# Substitutions in a nanobody designed against a 3D domain-containing protein

The target is a 3D domain-containing protein from Negativicutes, possibly a single domain of it.

Target sequence: MKQILKHGIMMAVFFQLLNCSAYTHTGNPTASGVYPTEGMAASDHLPFGSVVTLPDGRELVVTDRFGGGYSDRLDIFMDSVSDCWEFGRQWLKCRVVTPNA

Starting nanobody (the binder), numbered sequentially along the chain: QVKLEESGGGSVQTGGSLRLTCAASGRTSSIYMLGWFRQAPGKEREFVSGINRYNGDTGYADSVKGRFTISRDNAKNTVDLQMNSLKPEDTAIYYCAAKPKAGEPGDQPPPVYWGQGTQVTVSS

Computed backbone of the complex, before any changes:
Amino acid sequence: MKQILKHGIMMAVFFQLLNCSAYTHTGNPTASGVYPTEGMAASDHLPFGSVVTLPDGRELVVTDRFGGGYSDRLDIFMDSVSDCWEFGRQWLKCRVVTPNA
Amino acid sequence: QVKLEESGGGSVQTGGSLRLTCAASGRTSSIYMLGWFRQAPGKEREFVSGINRYNGDTGYADSVKGRFTISRDNAKNTVDLQMNSLKPEDTAIYYCAAKPKAGEPGDQPPPVYWGQGTQVTVSS
């Protein structure tokens, strides 16, 4: 686990194998209070504001929860209905940057 | 807690049309997306079309664009798939699928509810 300083906050940097799925608009704001857009994700184990980088280089900000309390899942917001359905569920090795509590 | 029932399957000739209906019952308030997948013999189940019940956004597989139209009736908890200009390659079992909101029951692997399927057969 690597630590870095950003805006006066110590951040943890690590890799995690995550079971990734996709979701789209539900009519509700995210658990953090903003409406979801591309570049956002839900996690039950990462603090809001954590950044998850997928193997393809896409960076996602954790803004939401999906419930269930899992520590190895990520639900990725996608605007496209077909992209959401076609993504399915995939294990991905992700780079995670999160506040060091 | 969600049950999905497909109807409208059958046999038609090339160029014909069919309309499939999926009726959802049970705890349907947790369902925000409904859609259709299909599976031909010896092939994997593939996405056909989907619709977001909240905002009406639709999605289609490339192989069906321009020929199939998905529509919803939220009051009846149904979605329809109007299938026009049918080809033998469209022959498959068509499955209705429902995706709950994150954190609801059924948001587990697999993350969707499935119907039992309805057969569509397109002859030459």

All structures here are computed, and every statement about binding is a prediction drawn from a modeled interface score, not a measurement.

1. With p.Gly50Val in CDR2, predicted binding is reduced relative to the starting design, the first baseline. Binder Gly50 only grazes target Val81 and Trp85. Valine packs against both, but binder Phe47 loses target Ser82 and Glu86. The branched side chain may crowd the target helix away from the framework.

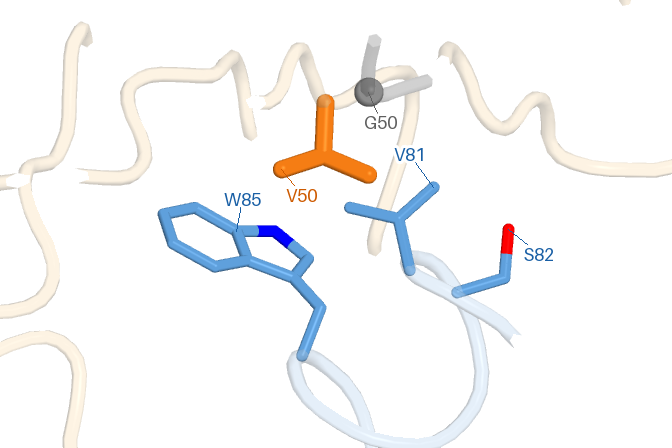
p.Gly50Val near target Val81, Ser82 and Trp85, with the old side chain gray, the new one orange and target residues blue. Only one of the repeated predictions is pictured each time, with dashes for its possible hydrogen bonds; the text goes by what most predictions agree on, which may be fewer bonds.

2. The mutant p.Asn52Lys/p.Gly103Gln is far inferior by the score. In the baseline, binder Asn52 in CDR2 hydrogen-bonds to the backbone of target His25, and binder Gly103 in CDR3 brushes target Phe66 and Gly67. The mutant cannot be placed reliably, so its contacts are unknown. A long lysine may be unable to reproduce the short asparagine's bond, but the two substitutions are not separated.

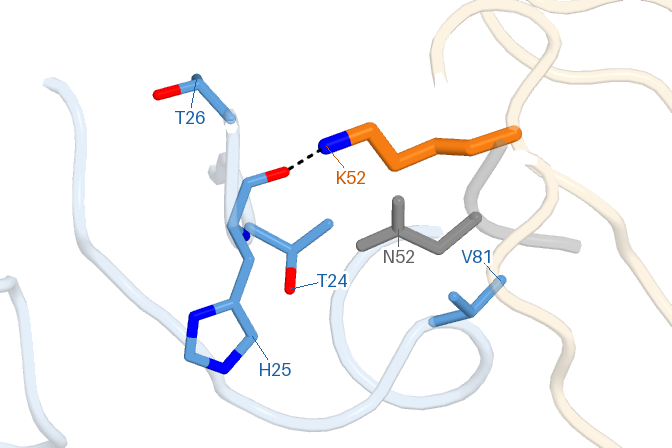
p.Asn52Lys with target Thr24, His25, Thr26 and Val81.

3. For p.Asn55Leu/p.Ala102Val, predicted binding is reduced. In CDR2, Leu55 packs on target His25, which the asparagine hardly reaches. In CDR3, Val102 keeps the alanine's contact with target Phe66 and adds Asp75, while binder Pro111 gains target Arg89. Added contact does not account for a decline; possibly hydrophobic side chains suit these polar neighbors poorly.

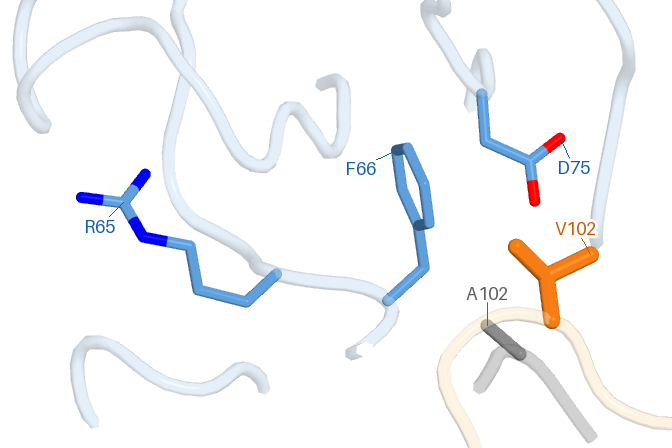
p.Ala102Val with target Arg65, Phe66 and Asp75.

4. The CDR3 substitution p.Gly103Arg improves predicted binding and becomes the baseline. The glycine's faint contact with target Phe66 and Gly67 disappears, the arginine finds no stable partner, and binder Ala102 stops packing on target Phe66. The contacts do not explain the gain, though replacing a flexible glycine could change the loop's preferred shape.

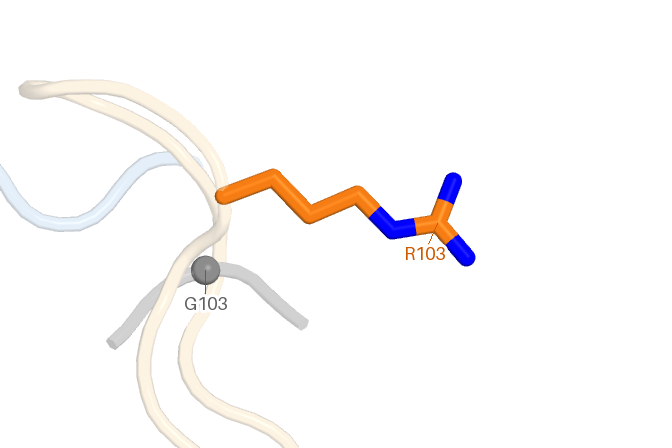
p.Gly103Arg, with the old binder laid onto the new pose and no target residue close enough to draw.

5. The pair p.Met33Leu/p.Pro111Asp is superior by the score, and both substitutions are carried forward. In CDR1, Leu33 packs where methionine does, on target Thr24, Val81, Cys84 and Trp85. In CDR3, Pro111 has no steady partner, whereas Asp111 packs against target Arg89 and forms a salt bridge with it. The backbone of binder Leu34 also gains a hydrogen bond to target Trp85. Meanwhile, binder Tyr32, Lys99 and Lys101 lose target His25, Ala22 and Thr26, respectively. Charge pairing is a plausible source of the gain, but Asp111 is not tested alone.

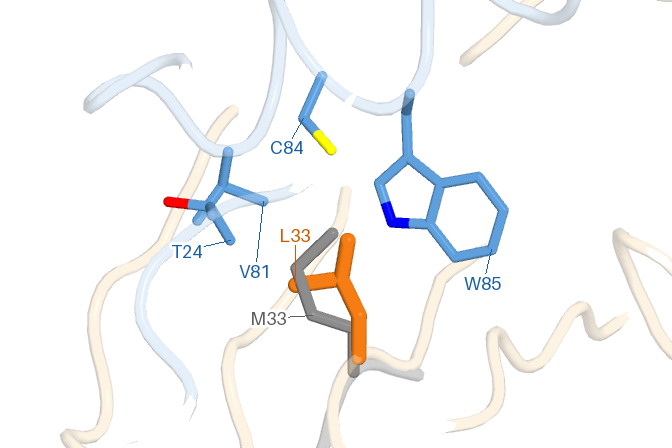
p.Met33Leu with target Thr24, Val81, Cys84 and Trp85.

6. Predicted binding is essentially unchanged by p.Ala102Leu, so the baseline stays. The CDR3 alanine lies loosely against target Phe66 and Asp75, while leucine packs on Phe66. Binder Lys101 regains target Thr26, but binder Leu34 loses its bond to target Trp85. These changes may offset each other.

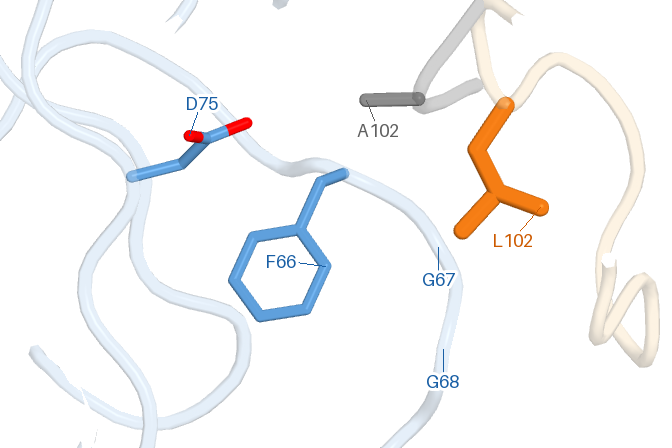
p.Ala102Leu with target Phe66, Gly67, Gly68 and Asp75.

7. The CDR1 mutant p.Tyr32Leu is inferior by the score. Tyrosine packs on target Thr24 and Thr26, whereas leucine sits on Tyr23 and Thr24. Binder Leu33 loses target Thr24, binder Leu34 its bond to target Trp85, and binder Phe47 its contact with target Glu86. The broad ring may help seat the binder against this target loop.

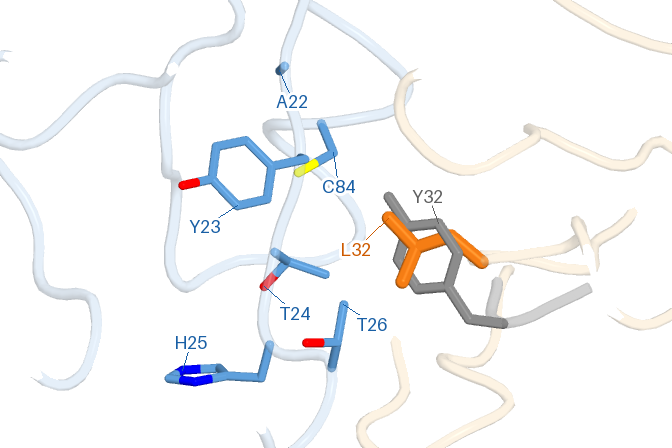
p.Tyr32Leu with target Ala22 through Thr26 and Cys84.

8. Combining p.Lys99Arg/p.Ala102Gly in CDR3 reduces predicted binding. Lys99 packs on target Cys84 and Trp85; arginine keeps Trp85 and bonds to the backbone of target Ala22, but gives up Cys84. Position 102, loosely touching target Phe66 and Asp75 as alanine, only skims Phe66 as glycine. The bond from binder Leu34 to target Trp85 is lost too. Either the bulkier charged group or a more flexible loop could be responsible.

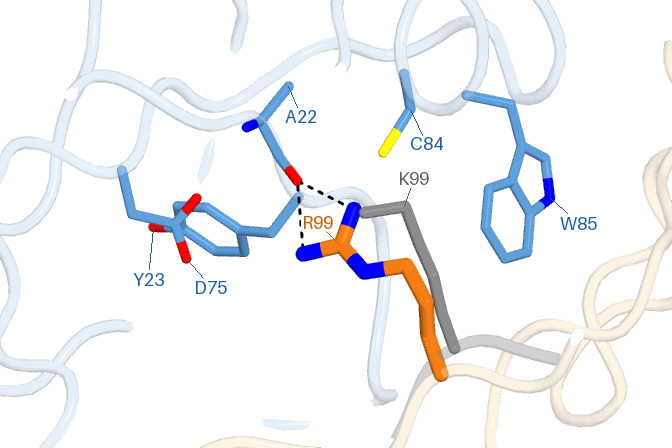
p.Lys99Arg with target Ala22, Tyr23, Asp75, Cys84 and Trp85.

9. With p.Tyr32Ile, predicted binding is reduced. Isoleucine keeps the tyrosine's contact with target Thr26 but not Thr24, and binder Leu34 again loses its bond to target Trp85. Like leucine, it seems unable to cover the loop as an aromatic ring does.

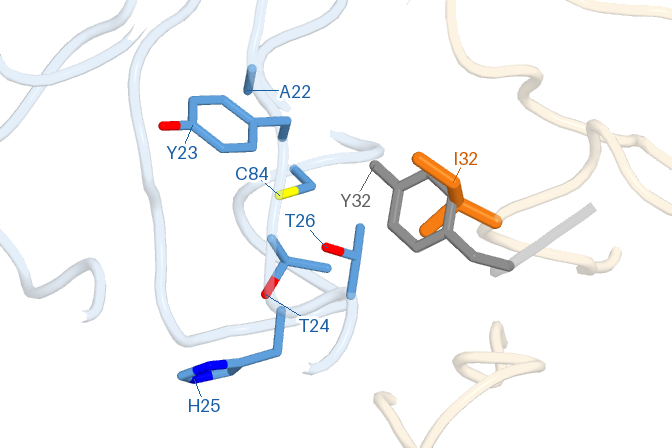
p.Tyr32Ile with target Ala22 through Thr26 and Cys84.

10. For p.Leu34Val/p.Gln108Gly, predicted binding is improved, and this mutant becomes the baseline. In CDR1, Val34 only grazes target Trp85, without the leucine's backbone bond. CDR3 position 108 has no steady target contact before or after. Elsewhere, binder Tyr32 recovers target His25, binder Lys99 bonds to the backbone of target Ala22, and binder Lys101 packs on target Thr26. The benefit looks indirect, perhaps a reseating of the binder loops, and cannot be assigned to either substitution.

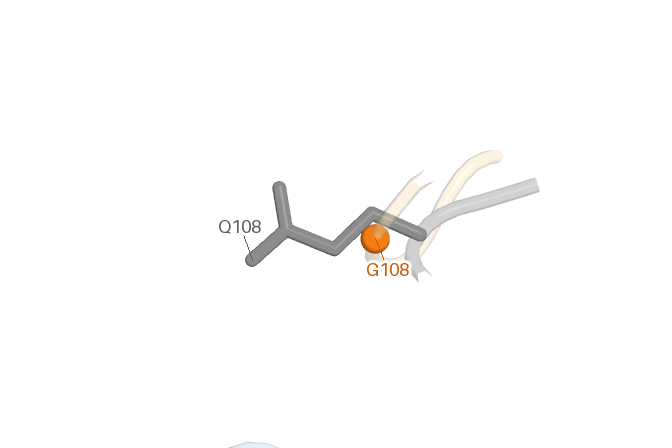
p.Gln108Gly, with no target residue close enough to draw.

11. The CDR3 mutant p.Ala102Leu/p.Pro105Lys is about level with the baseline by the score and is not kept. Leu102 touches target Phe66 more lightly than alanine does. Unlike the proline, Lys105 reaches target Tyr70, through packing and a backbone hydrogen bond. Binder Arg103 bonds to target Ser21 and forms a salt bridge with Asp75, but also approaches target Arg89, where repulsion may cancel the gains.

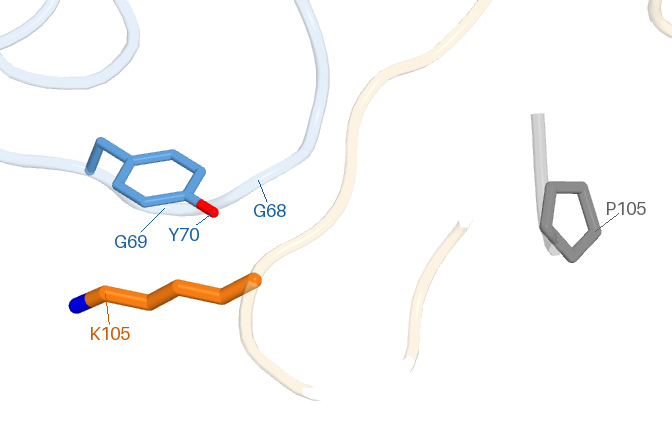
p.Pro105Lys with target Gly68, Gly69 and Tyr70, the old binder laid onto the new pose.

12. On the current baseline, p.Tyr32Leu reduces predicted binding. Binder Tyr32 now hydrogen-bonds to the backbone of target Thr24 and packs on Thr24, His25 and Thr26. Leucine retains the threonines but loses His25 and the bond, suggesting that both the ring and its hydroxyl are useful.

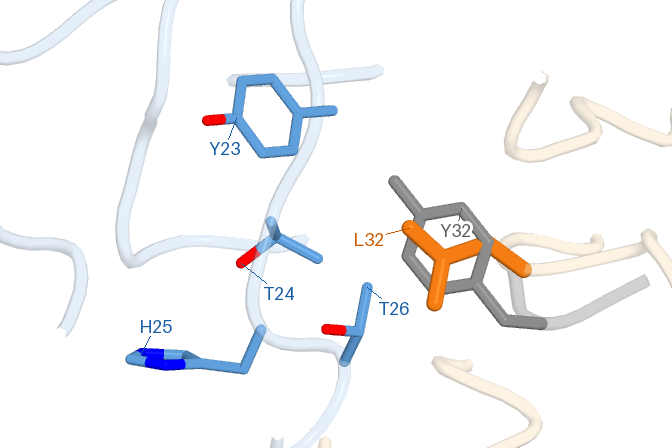
p.Tyr32Leu with target Tyr23, Thr24, His25 and Thr26.

13. By the score, p.Tyr54His/p.Val112Phe is inferior. In CDR2, His54 keeps the tyrosine's packing on target Thr26 and Gly27 and adds a bond to the Gly27 backbone. In CDR3, Phe112 keeps the valine's contact with target Trp85 and reaches Gly88. Binder Arg103 and Pro110 gain hydrogen bonds to target Pro29 and Arg89, respectively. These added contacts leave the decline unexplained.

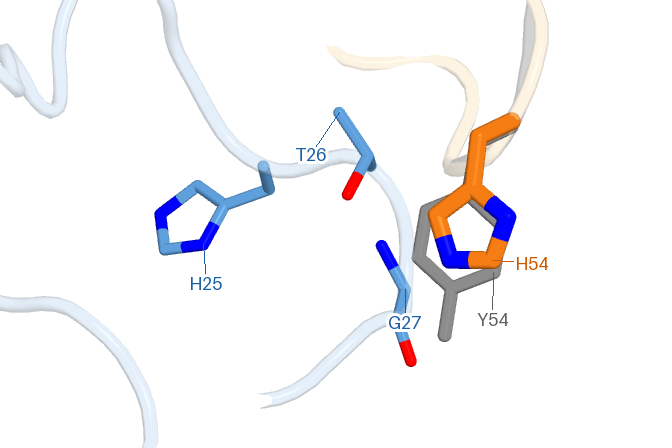
p.Tyr54His with target His25, Thr26 and Gly27.

14. Predicted binding is reduced for p.Tyr32Leu/p.Ala102Leu. Binder Leu32 holds only target Thr26, giving up Thr24 and His25, while Leu102 packs on target Phe66 just as alanine does. Since p.Tyr32Leu is unfavorable alone on this baseline, it is the likelier cause.

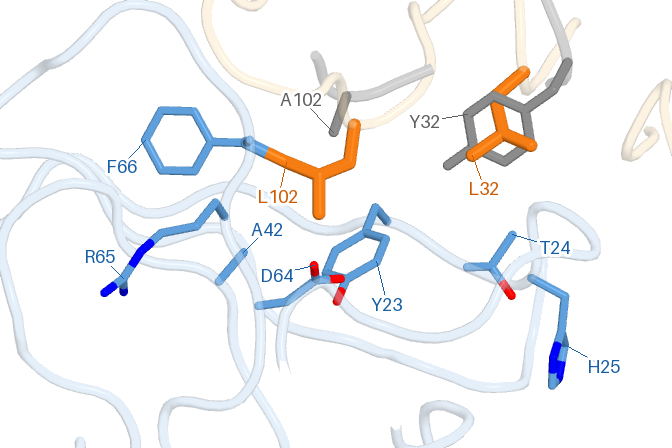
p.Tyr32Leu/p.Ala102Leu with target Tyr23, Thr24, His25, Ala42, Asp64, Arg65 and Phe66.

15. The CDR1 pair p.Ser29Asp/p.Tyr32Leu is inferior by the score. Binder position 29 has no lasting target contact as serine or aspartate. Leu32 again lacks the Thr24 bond and His25 packing, and binder Lys101 leaves target Thr26. A new backbone bond from binder Glu104 to target Tyr70 apparently does not compensate.

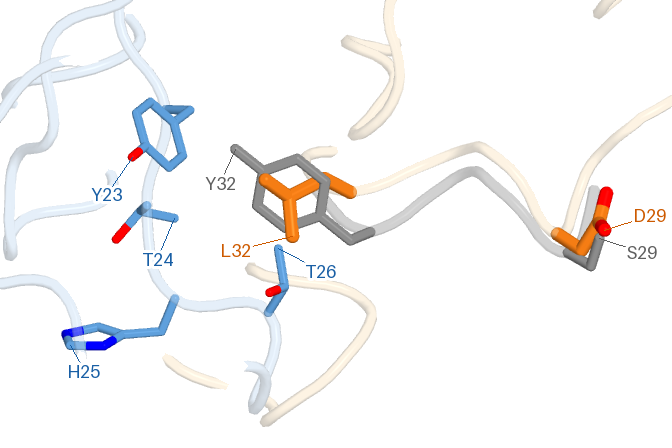
p.Ser29Asp/p.Tyr32Leu with target Tyr23, Thr24, His25 and Thr26.

16. Alone on this baseline, p.Ala102Leu leaves predicted binding about the same and is not adopted. Leucine loses the alanine's packing on target Phe66, while binder Arg103 gains a salt bridge to target Asp75. The shifting contacts of Leu102 across mutants suggest that it has no well-defined pocket.

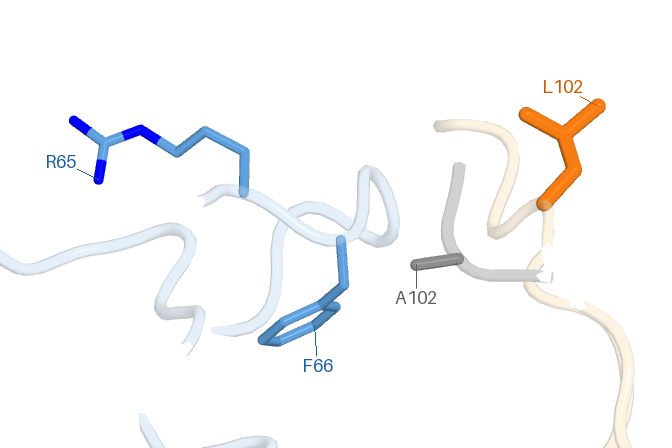
p.Ala102Leu with target Arg65 and Phe66.

17. With p.Glu104Leu in CDR3, predicted binding is effectively unchanged, and the baseline stands. Glutamate has no steady partner; leucine bonds to target Tyr70 through its backbone, which needs no particular side chain. Binder Arg103 pairs with target Asp75 but lies near target Arg73 and Arg89, so attraction and repulsion may balance.

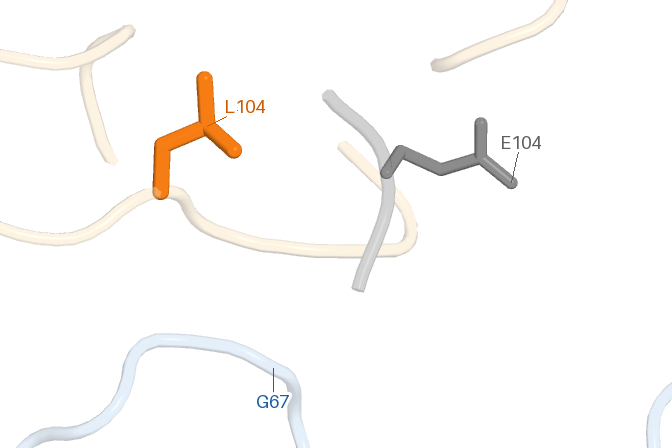
p.Glu104Leu with target Gly67, the old binder laid onto the new pose.

18. The CDR3 substitution p.Lys99Thr greatly reduces predicted binding. Lysine packs on target Trp85 and hydrogen-bonds to the backbone of target Ala22; threonine only grazes Trp85. Binder Tyr32 also loses target His25, and binder Lys101 loses target Thr26. Threonine is probably too short to both lie along the tryptophan and reach the backbone beyond it.

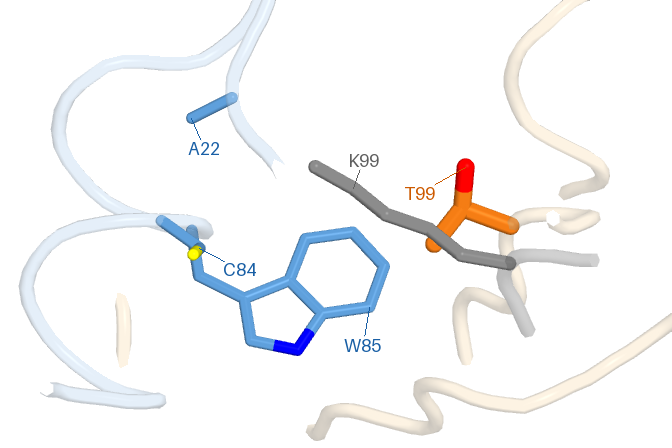
p.Lys99Thr with target Ala22, Cys84 and Trp85.

19. For p.Tyr32Leu/p.Thr58Tyr, predicted binding is reduced. Binder Leu32 keeps the target threonines but loses His25 and the Thr24 bond. In CDR2, Tyr58 merely brushes target Val81, as threonine does, and seems to offer nothing in exchange.

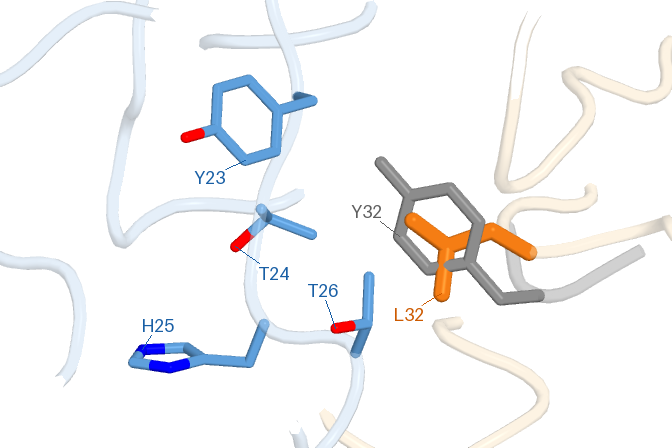
p.Tyr32Leu with target Tyr23, Thr24, His25 and Thr26.

The best design overall is mutant 10, which carries p.Met33Leu/p.Leu34Val/p.Gly103Arg/p.Gln108Gly/p.Pro111Asp. It is far superior to the starting design by the score, and its interface is modeled with confidence.

Final sequence: QVKLEESGGGSVQTGGSLRLTCAASGRTSSIYLVGWFRQAPGKEREFVSGINRYNGDTGYADSVKGRFTISRDNAKNTVDLQMNSLKPEDTAIYYCAAKPKAREPGDGPPDVYWGQGTQVTVSS

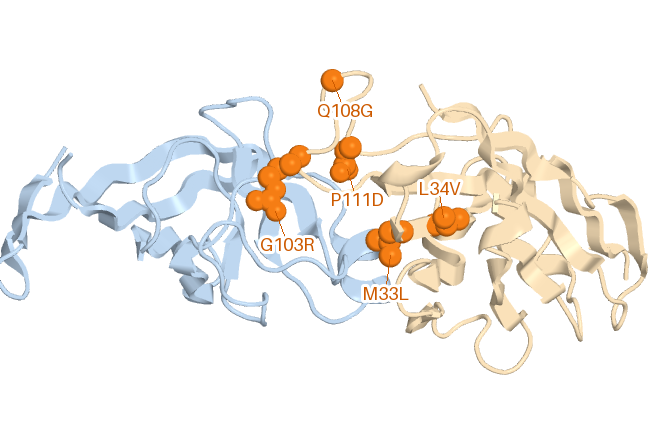
The whole final complex, with the target pale blue, the binder pale orange and side chains that differ from the start as orange spheres.

The predictions favor a binder that surrounds target Trp85 with nonpolar surface, supplied here by Leu33, Phe37, Phe47, Ala97, Val112 and the stem of Lys99. Binder Leu33 also covers target Thr24 and Val81, and Phe47 covers Ser82 and Glu86. Nearby, glycine is preferred to valine at binder position 50.

Along the target loop from Ala22 to Gly27, the predictions favor side chains that pack and hydrogen-bond to the backbone. The best evidence is for a long lysine at binder position 99, reaching Ala22, and tyrosine at 32, bonding to Thr24. Binder Asn52 and Tyr54 also engage this loop, though each is changed only alongside another substitution. Target Arg89 appears to suit an acidic partner such as binder Asp111. Arginine is favored over glycine at binder position 103, although its final hydrogen bond to target Phe66 involves only backbone atoms.

The predictions argue against shortening Lys99 or replacing Tyr32 with leucine or isoleucine, and show no benefit from leucine at 102 or 104. Extra contacts alone are a poor guide, since several mutants gain them with no improvement in predicted binding.